Biochemist: This site on the N-terminal domain of an Arcobacteraceae DsbD thiol:disulfide interchange protein presents hydrophobic side chains, a strand edge and an acidic residue. How does a 77-residue minibinder satisfy all three?

The target is: MTKKLLVLLSIVIYSFGAKDFVSPDVAIKPSVEIKQNSIDIKLSLYKDIYVYDKKLKVLITKPKKIDLTNYIAKPATENFKGDQVIVKDFSLNVPSTLIKEKIGNVPFNLEVQYQGCSKLGLCYAPTSKTFKFPKIDNIK

The starting binder is: PELEFDGEIYIVRLKKEFDEENDQWKLFVFLKKKNGSDDDPIQVYTYVWDKDKGKWVDQGKPSEMSDKIYEDVVKNQ

Folding the sequences together gives this model.
């Protein structure tokens, strides 16, 4: 009787501890910084958050879809439960010359795709953030 | 309530919350594998009410899983 009651209470509190989670926008907050010769996409990570390396992608989505991920240096990773993960705030540097090479000097959208989890046992759905820009020569 | 996807059964919990900073209603959908181990993480999906479309809009990247959650759980909220 007491053992079954404790198990039920533990499952309810632990399994559905919605009051104890941070919202996805707090867990991983993407932003952009315009630099002289690049656009930096920054991801700020809340405490105990990690981001899957293989789920991290950067794309141009307008005027056409181009995956830039293999042209961009990714941050250092570590192994967590068999996955390569990023555990600190990081920036992805997207050079202006790379953008010009792929689409010329036209308005464009950058999209970062990512998935993160809390080490405390909660995973956020895979998501993306789109940033809209005028033509690259007008950003500086 | 429960959701079946790809041979797994999930226990589902919902939380609706008003985001005062963005003047938006948010819906959080938590899923826990019913027959999983304690090491399996709770999954969370997030929706925002779009006043112009009159529906919940997934804030995540579309997937077969997210489509199932919308169809079976979210669209009737």
């Amino acid at each position: 009787m007491t053992k079954k009651l404790l198990v039920l209470l533990s499952i309810v509190i632990y399994s559905f501890g919605a009051k104890d989670f941070v919202s996805p926008d707090v867990a991983i907050k993407p932003s952009v910084e315009i630099k002289q010769n690049s656009i930096d996409i920054k991801l700020s990570l809340y405490k105990d958050i990690y981001v899957y390396d293989k789920k991290l992608k950067v794309l141009i989505t307008k005027p056409k879809k181009i995956d830039l991920t293999n042209y961009i240096a990714k941050p250092a990773t570590e192994n967590f439960k068999g996955d390569q993960v990023i555990v600190k705030d990081f920036s992805l540097n997207v050079p202006s010359t790379l953008i010009k090479e792929k689409i010329g000097n036209v308005p464009f959208n950058l999209e970062v795709q990512y998935q993160g989890c809390s080490k405390l046992g909660l995973c956020y759905a895979p998501t993306s953030k789109t940033f809209k820009f005028p033509k690259i020569d007008n950003i500086k | 309530p429960e959701l079946e996807f790809d041979g797994e059964i999930y226990i589902v919990r919902l939380k609706k919350e008003f985001d005062e900073e963005n003047d938006q209603w948010k819906l959080f959908v938590f899923l826990k594998k019913k027959n999983g181990s304690d090491d399996d993480p709770i999954q969370v999906y997030t929706y925002v009410w779009d006043k112009d479309k009159g529906k919940w809009v997934d804030q995540g990247k579309p997937s077969e899983m997210s489509d199932k959650i919308y169809e079976d759980v979210v669209k009737n909220q």

Structural biologist: Its fourth strand pairs with the backbone of target Gly121, Cys123 and Ala125, while neighbouring strands meet target Phe16, Phe21 and Asp25. All the structures and binding effects we discuss are computed, not measured.

Biochemist: The first round gives the binder valine in place of Ile11, which rests against target Phe16, and asparagine in place of Val12, which grazes it. Would skipping this variant mean missing a better binder?

Structural biologist: No, predicted binding falls sharply, and no reliable complex emerges. A smaller side chain may cover Phe16 less well, or asparagine may unsettle the strand. The start remains the incumbent, our best design so far and the base for each round until displaced.

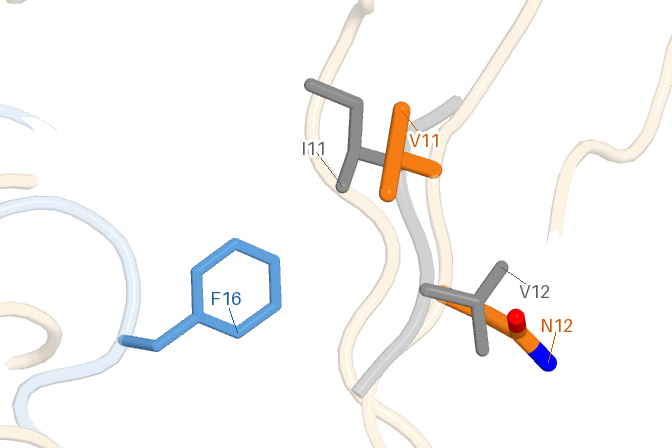
Valine in place of Ile11 and asparagine in place of Val12 near target Phe16, with old side chains gray, new ones orange and target residues blue. Throughout, dashed lines are the polar contacts of just the one model drawn; the text counts only contacts that most of the models share.

Biochemist: Binder Lys32 has no steady partner, while Val44 touches target Leu122 and Tyr124 within the strand pairing. Would alanine in place of both loosen the hold?

Structural biologist: Yes, the modelled hold is far looser, with no dependable placement. Alanine favors strands less than valine and may leave a hydrophobic gap, though either mutation could be responsible.

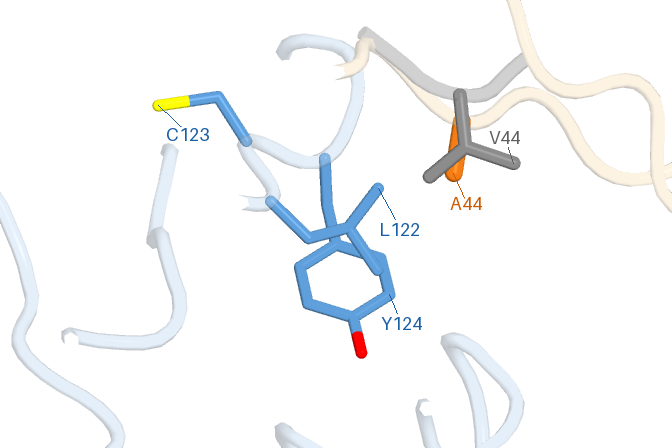
Alanine in place of Val44, beside target Leu122, Cys123 and Tyr124.

Biochemist: Are glycine in place of Glu64 and alanine in place of Val74 an improvement or a regression? Neither original residue steadily contacts the target.

Structural biologist: A large predicted regression, leaving the binder's position uncertain. Direct contacts don't explain it. Both sit in the binder's helix, so added flexibility or lost internal packing might disturb the fold.

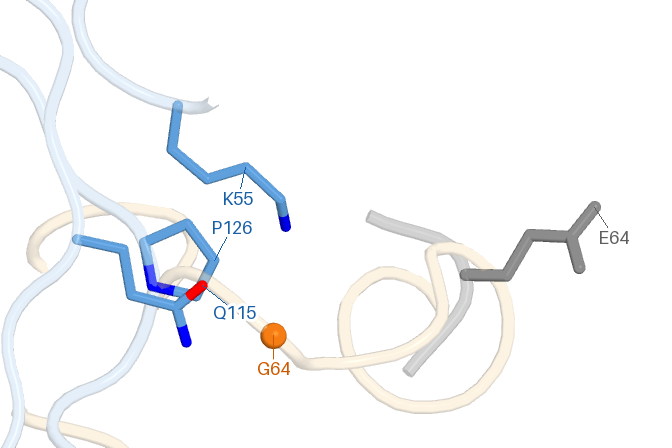
Glycine in place of Glu64, with target Lys55, Gln115 and Pro126.

Biochemist: Binder Ile42 makes backbone hydrogen bonds to target Gly121 and Cys123, and Tyr45 leans on target Ala125. Would leucine in place of Ile42 and glutamine in place of Tyr45 mature affinity?

Structural biologist: No, expected affinity erodes badly, and no convincing arrangement appears. Both replacements have lower strand propensity, which may weaken the pairing edge.

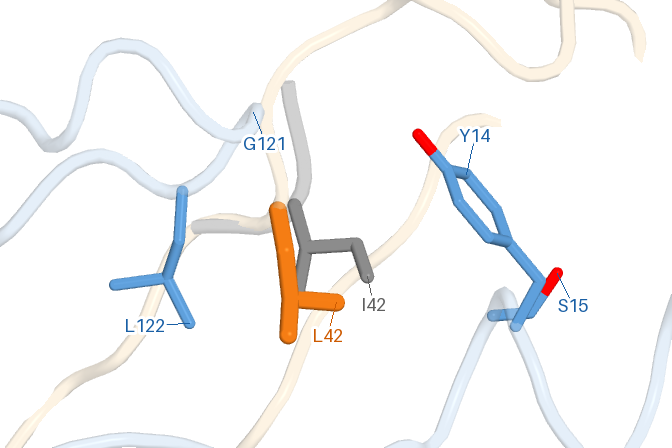
Leucine in place of Ile42, near target Tyr14, Ser15, Gly121 and Leu122.

Biochemist: Which way do lysine in place of Glu20 and aspartate in place of Gln59 push binding? Both are loop positions: Glu20 lacks a steady partner, and Gln59 has a backbone hydrogen bond with target Thr127.

Structural biologist: Strongly upward in the prediction, making this the incumbent. Lys20 finds no steady partner either, Asp59 loses that bond and sits near the like-charged target Asp25, and binder Pro41 leaves target Gly121 and Leu122. These contacts don't explain the gain, and neither mutation can take sole credit.

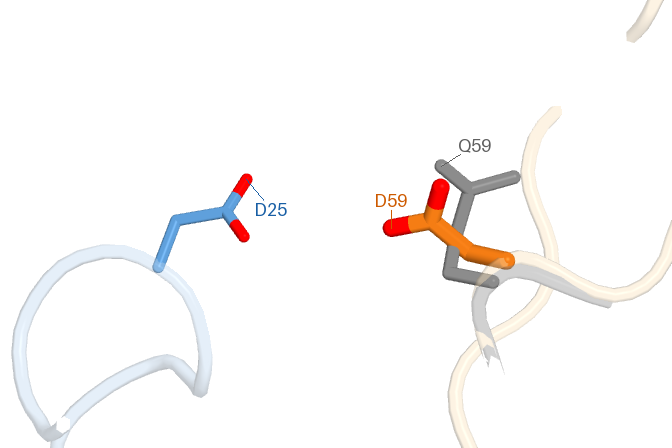
Aspartate in place of Gln59, with target Asp25.

Biochemist: Binder Phe28 now meets target Phe21 and Pro24, while Val44 meets target Phe21, Leu122 and Tyr124. How do glutamate in place of Phe28 and leucine in place of Val44 rank?

Structural biologist: Far below the incumbent in computed binding. Glu28 makes no lasting contact, Leu44 trades Phe21 for Pro24, and the binder shifts, breaking its Lys26 salt bridge to target Asp25. A carboxylate probably suits this nonpolar patch poorly, and leucine may fit differently.

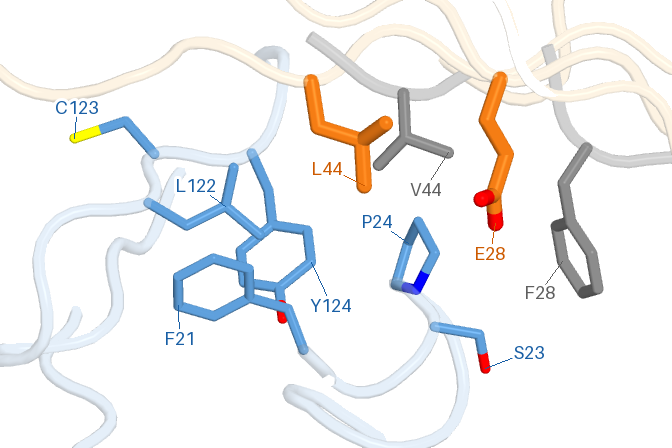
Leucine in place of Val44 and glutamate in place of Phe28, with target Phe21, Pro24, Leu122 and Tyr124.

Biochemist: Binder Phe30 touches target Phe16, Phe21 and Leu122, and Tyr45 still meets target Ala125. If I drop tryptophan in place of Phe30 with glutamine in place of Tyr45, do I miss a better binder?

Structural biologist: No, predicted binding declines steeply, with no trustworthy docking. Tryptophan may crowd the hydrophobic cluster, but Gln45 is also a recurring suspect.

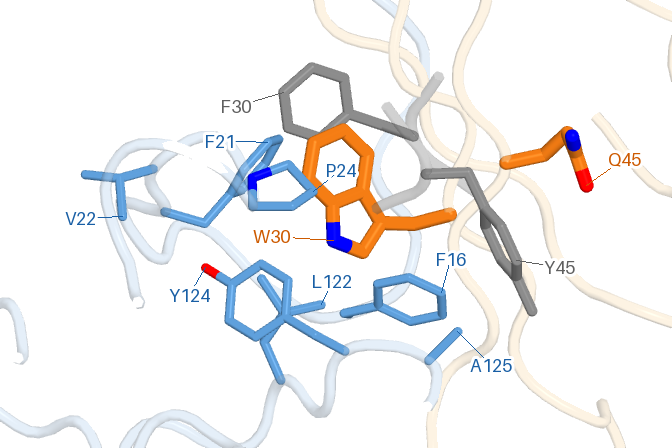
Tryptophan in place of Phe30 and glutamine in place of Tyr45, with target Phe16, Phe21, Leu122 and Ala125.

Biochemist: Would glutamate in place of Lys15, which brushes target Ala18, and arginine in place of Tyr45, against target Ala125, loosen the hold?

Structural biologist: Yes, the computed hold loosens greatly. Both contacts persist, although binder Lys61 stops packing against target Gln113. The cause is unclear; position 45 may prefer an aromatic ring to a flexible polar chain.

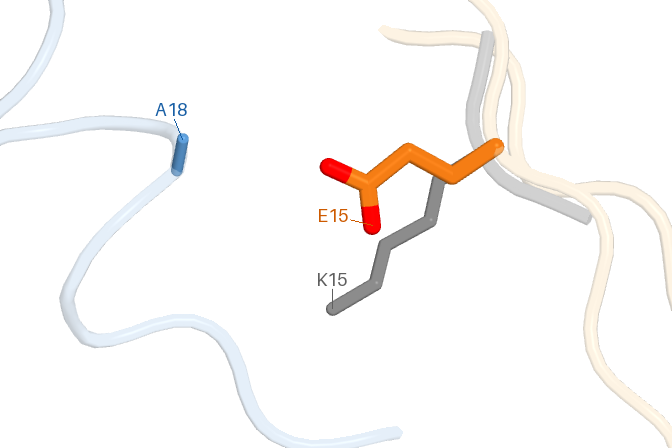
Glutamate in place of Lys15, beside target Ala18.

Biochemist: Take asparagine in place of Arg13, which lies against target Phe16, and isoleucine in place of Gln43, which skims target Cys123. Improvement or regression?

Structural biologist: A severe predicted regression, without a well-defined complex. Asparagine may destabilize the second strand, but its effect can't be separated from isoleucine's.

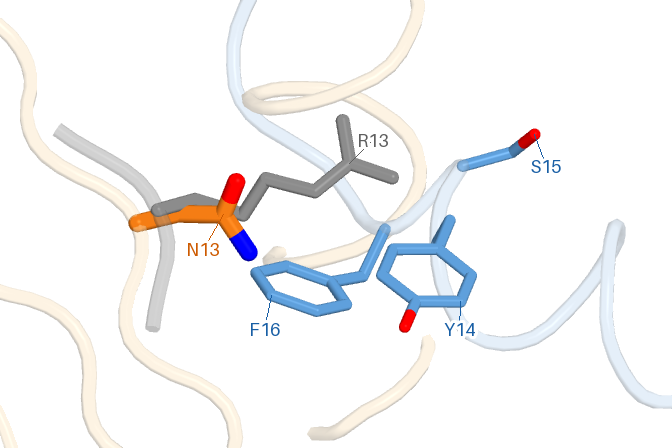
Asparagine in place of Arg13, near target Tyr14, Ser15 and Phe16.

Biochemist: This round restores glutamine in place of Asp59, near target Asp25, and adds aspartate in place of Asn76, which has no steady contact. Does affinity mature?

Structural biologist: No, predicted affinity erodes, even though Gln59 removes the like-charge pairing and regains the bond with target Thr127. Asp59 may help in some way the contacts don't reveal, or Asp76 may carry a cost.

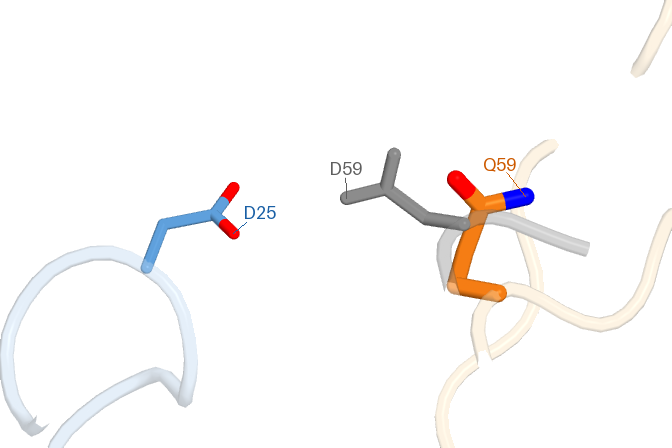
Glutamine in place of Asp59, with target Asp25.

Biochemist: Where does binding go with isoleucine in place of Phe28, against target Phe21 and Pro24, and valine in place of Pro41, against target Cys123?

Structural biologist: Far downward, as modelled. Val41 adds target Gly121, but Ile28 loses Pro24, and binder Phe30 loses target Leu122. Spanning Phe21 and Pro24 may take an aromatic ring, though removing proline could also relax the loop.

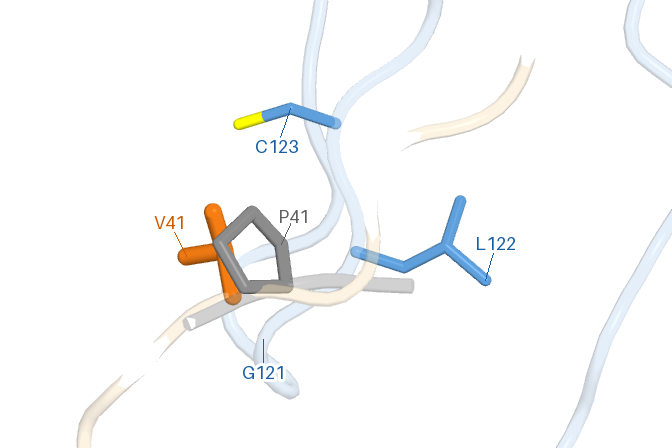
Valine in place of Pro41, beside target Gly121, Leu122 and Cys123.

Biochemist: How would you rank lysine in place of Arg13, on target Phe16, together with arginine in place of Lys26, the partner of target Asp25?

Structural biologist: About level in predicted binding, so the incumbent stays. Lys13 still meets Phe16 and Arg26 keeps the salt bridge, presumably because both preserve a long, positively charged chain.

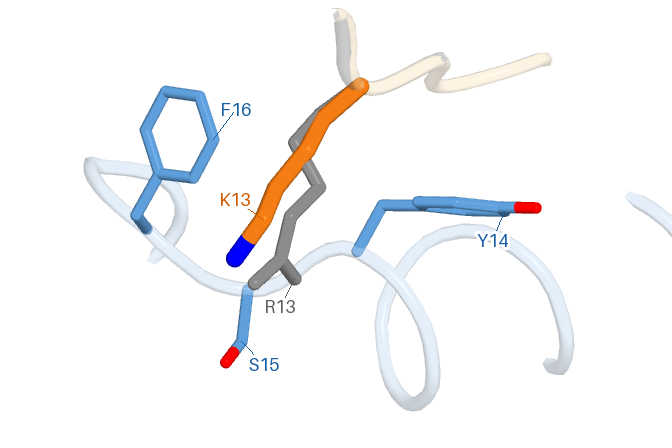
Lysine in place of Arg13, near target Tyr14, Ser15 and Phe16.

Biochemist: Binder Lys26 pairs with target Asp25, while Lys61 hydrogen-bonds to target Gln113 and lies along Pro126 and Thr127. Would I miss anything by dropping asparagine in place of Lys26 with phenylalanine in place of Lys61?

Structural biologist: No, expected binding is much weaker. Asn26 loses the salt bridge, and Phe61 keeps the packing without the Gln113 hydrogen bond. Lost charge pairing is a plausible cause, though the bulky ring may contribute.

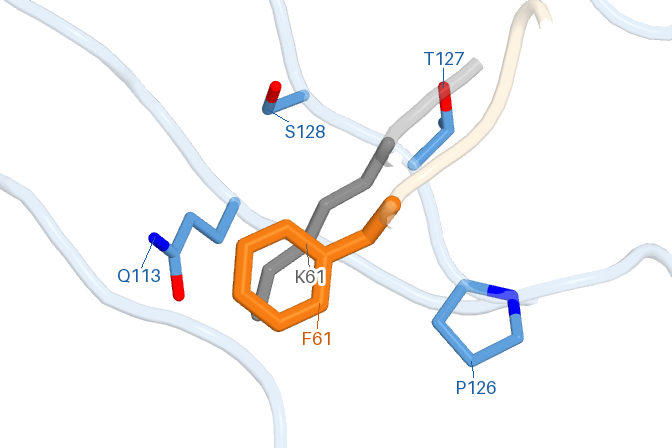
Phenylalanine in place of Lys61, with target Gln113, Pro126, Thr127 and Ser128.

Biochemist: Would tyrosine in place of Phe30 and isoleucine in place of Val44 loosen the hold? Both original residues touch target Phe21 and Leu122.

Structural biologist: Yes, the predicted hold weakens drastically, and no clear binding mode remains. The additions are just a hydroxyl and one carbon, suggesting that this cluster has little tolerance for extra polarity or bulk.

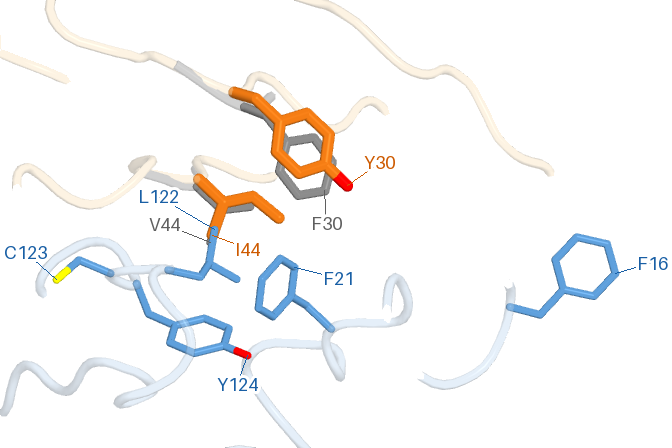
Isoleucine in place of Val44 and tyrosine in place of Phe30, with target Phe16, Phe21, Leu122 and Tyr124.

Biochemist: Consider phenylalanine in place of Val44, in that same cluster, and serine in place of Gly60, which grazes target Pro126 and Thr127. Improvement or regression?

Structural biologist: A large computed regression. Phe44 keeps the strand pairing and reaches target Pro24, but binder Phe28 loses Pro24 and binder Lys61 loses its hydrogen bond to target Gln113. Ser60 makes only glancing contacts. The new ring may displace its neighbour, or serine may strain the loop.

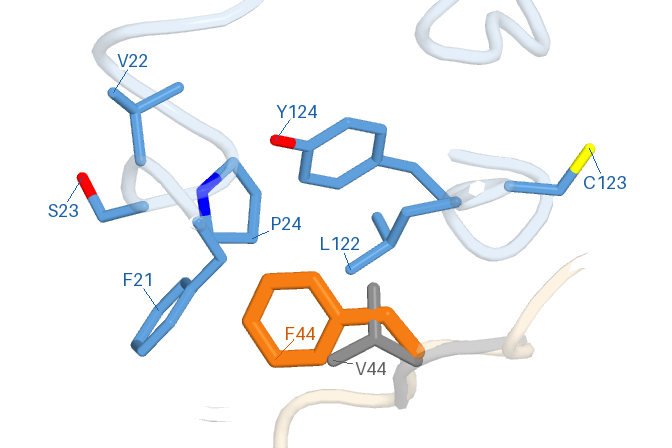
Phenylalanine in place of Val44, among target Phe21, Pro24, Leu122 and Tyr124.

Biochemist: Would affinity mature with tyrosine in place of Phe28, over target Phe21 and Pro24, and isoleucine in place of Lys61, along target Gln113, Pro126 and Thr127?

Structural biologist: Yes, predicted affinity improves, and this becomes the incumbent. Tyr28 keeps both ring contacts. Ile61 gives up the Gln113 hydrogen bond but retains the packing and adds target Ser128, while binder Asp59 gains a backbone hydrogen bond with Thr127. A compact hydrophobe may suit that surface, though tyrosine could share the credit.

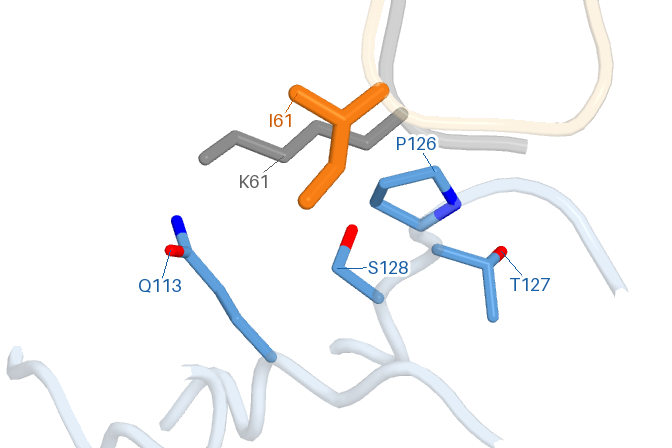
Isoleucine in place of Lys61, with target Gln113, Pro126, Thr127 and Ser128.

Biochemist: Binder Val12 brushes target Phe16 and Arg13 rests on it. Which way does alanine in place of each push binding?

Structural biologist: Predicted binding stays about put, so neither is kept. Ala12 has no steady contact, but Ala13 still meets Phe16. Position 13 apparently needs neither charge nor length, so the earlier Asn13 result more likely reflects asparagine itself or the accompanying Ile43.

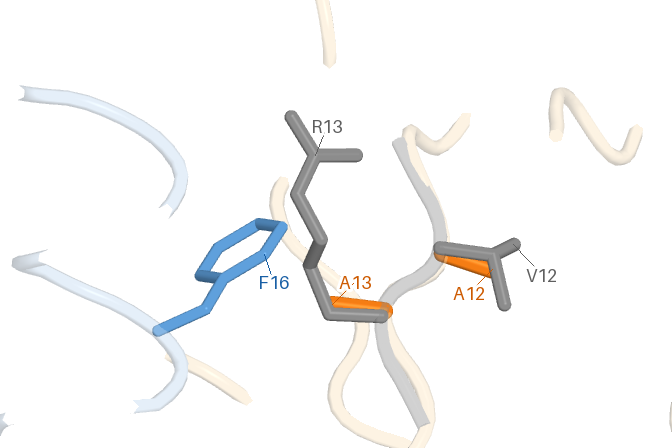
Alanine in place of Arg13 and Val12, beside target Phe16.

Biochemist: Binder Pro41 touches target Gly121 and Cys123, and Asp59 bonds with target Thr127 near Asp25. How does asparagine in place of both rank?

Structural biologist: Roughly level in computed binding, and the incumbent stands. Asn41 preserves the packing, and Asn59 keeps the bond without the like charge. Neither proline nor that negative charge seems essential here.

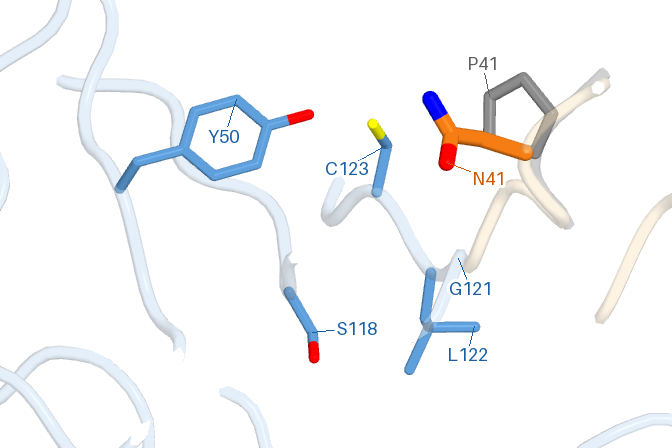
Asparagine in place of Pro41, with target Tyr50, Ser118, Gly121 and Cys123.

Biochemist: Which design is best overall?

Structural biologist: The one carrying Lys20, Tyr28, Asp59 and Ile61, with a confidently modelled interface and far better predicted binding than the start.

Its sequence is: PELEFDGEIYIVRLKKEFDKENDQWKLYVFLKKKNGSDDDPIQVYTYVWDKDKGKWVDDGIPSEMSDKIYEDVVKNQ

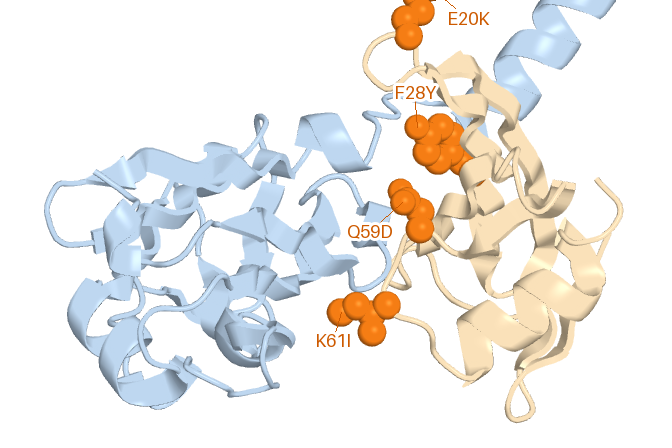
The whole final complex, with the target pale blue, the binder pale orange and side chains that differ from the start as orange spheres.

Biochemist: So what does this target want from a binder?

Structural biologist: The predictions favor a strand whose positions 42 and 44 pair with the backbone of target Gly121, Cys123 and Ala125, with binder Tyr45 alongside. Binder Val44 and Phe30 cover target Phe21 and Leu122, an aromatic ring at 28 spans target Phe21 and Pro24, and binder Ile11 meets target Phe16. Around that core, they favor lysine or arginine at 26 for target Asp25, and isoleucine at 61 along target Pro126 to Ser128. The binder's Lys20 and Asp59 pair is worth keeping, though its benefit is unexplained.

They argue against resizing binder Val44, enlarging Phe30, removing the rings at 28 or 45, neutralizing 26, or weakening the supporting strands and helix. Because the mutations come in pairs, each single-position preference remains an inference.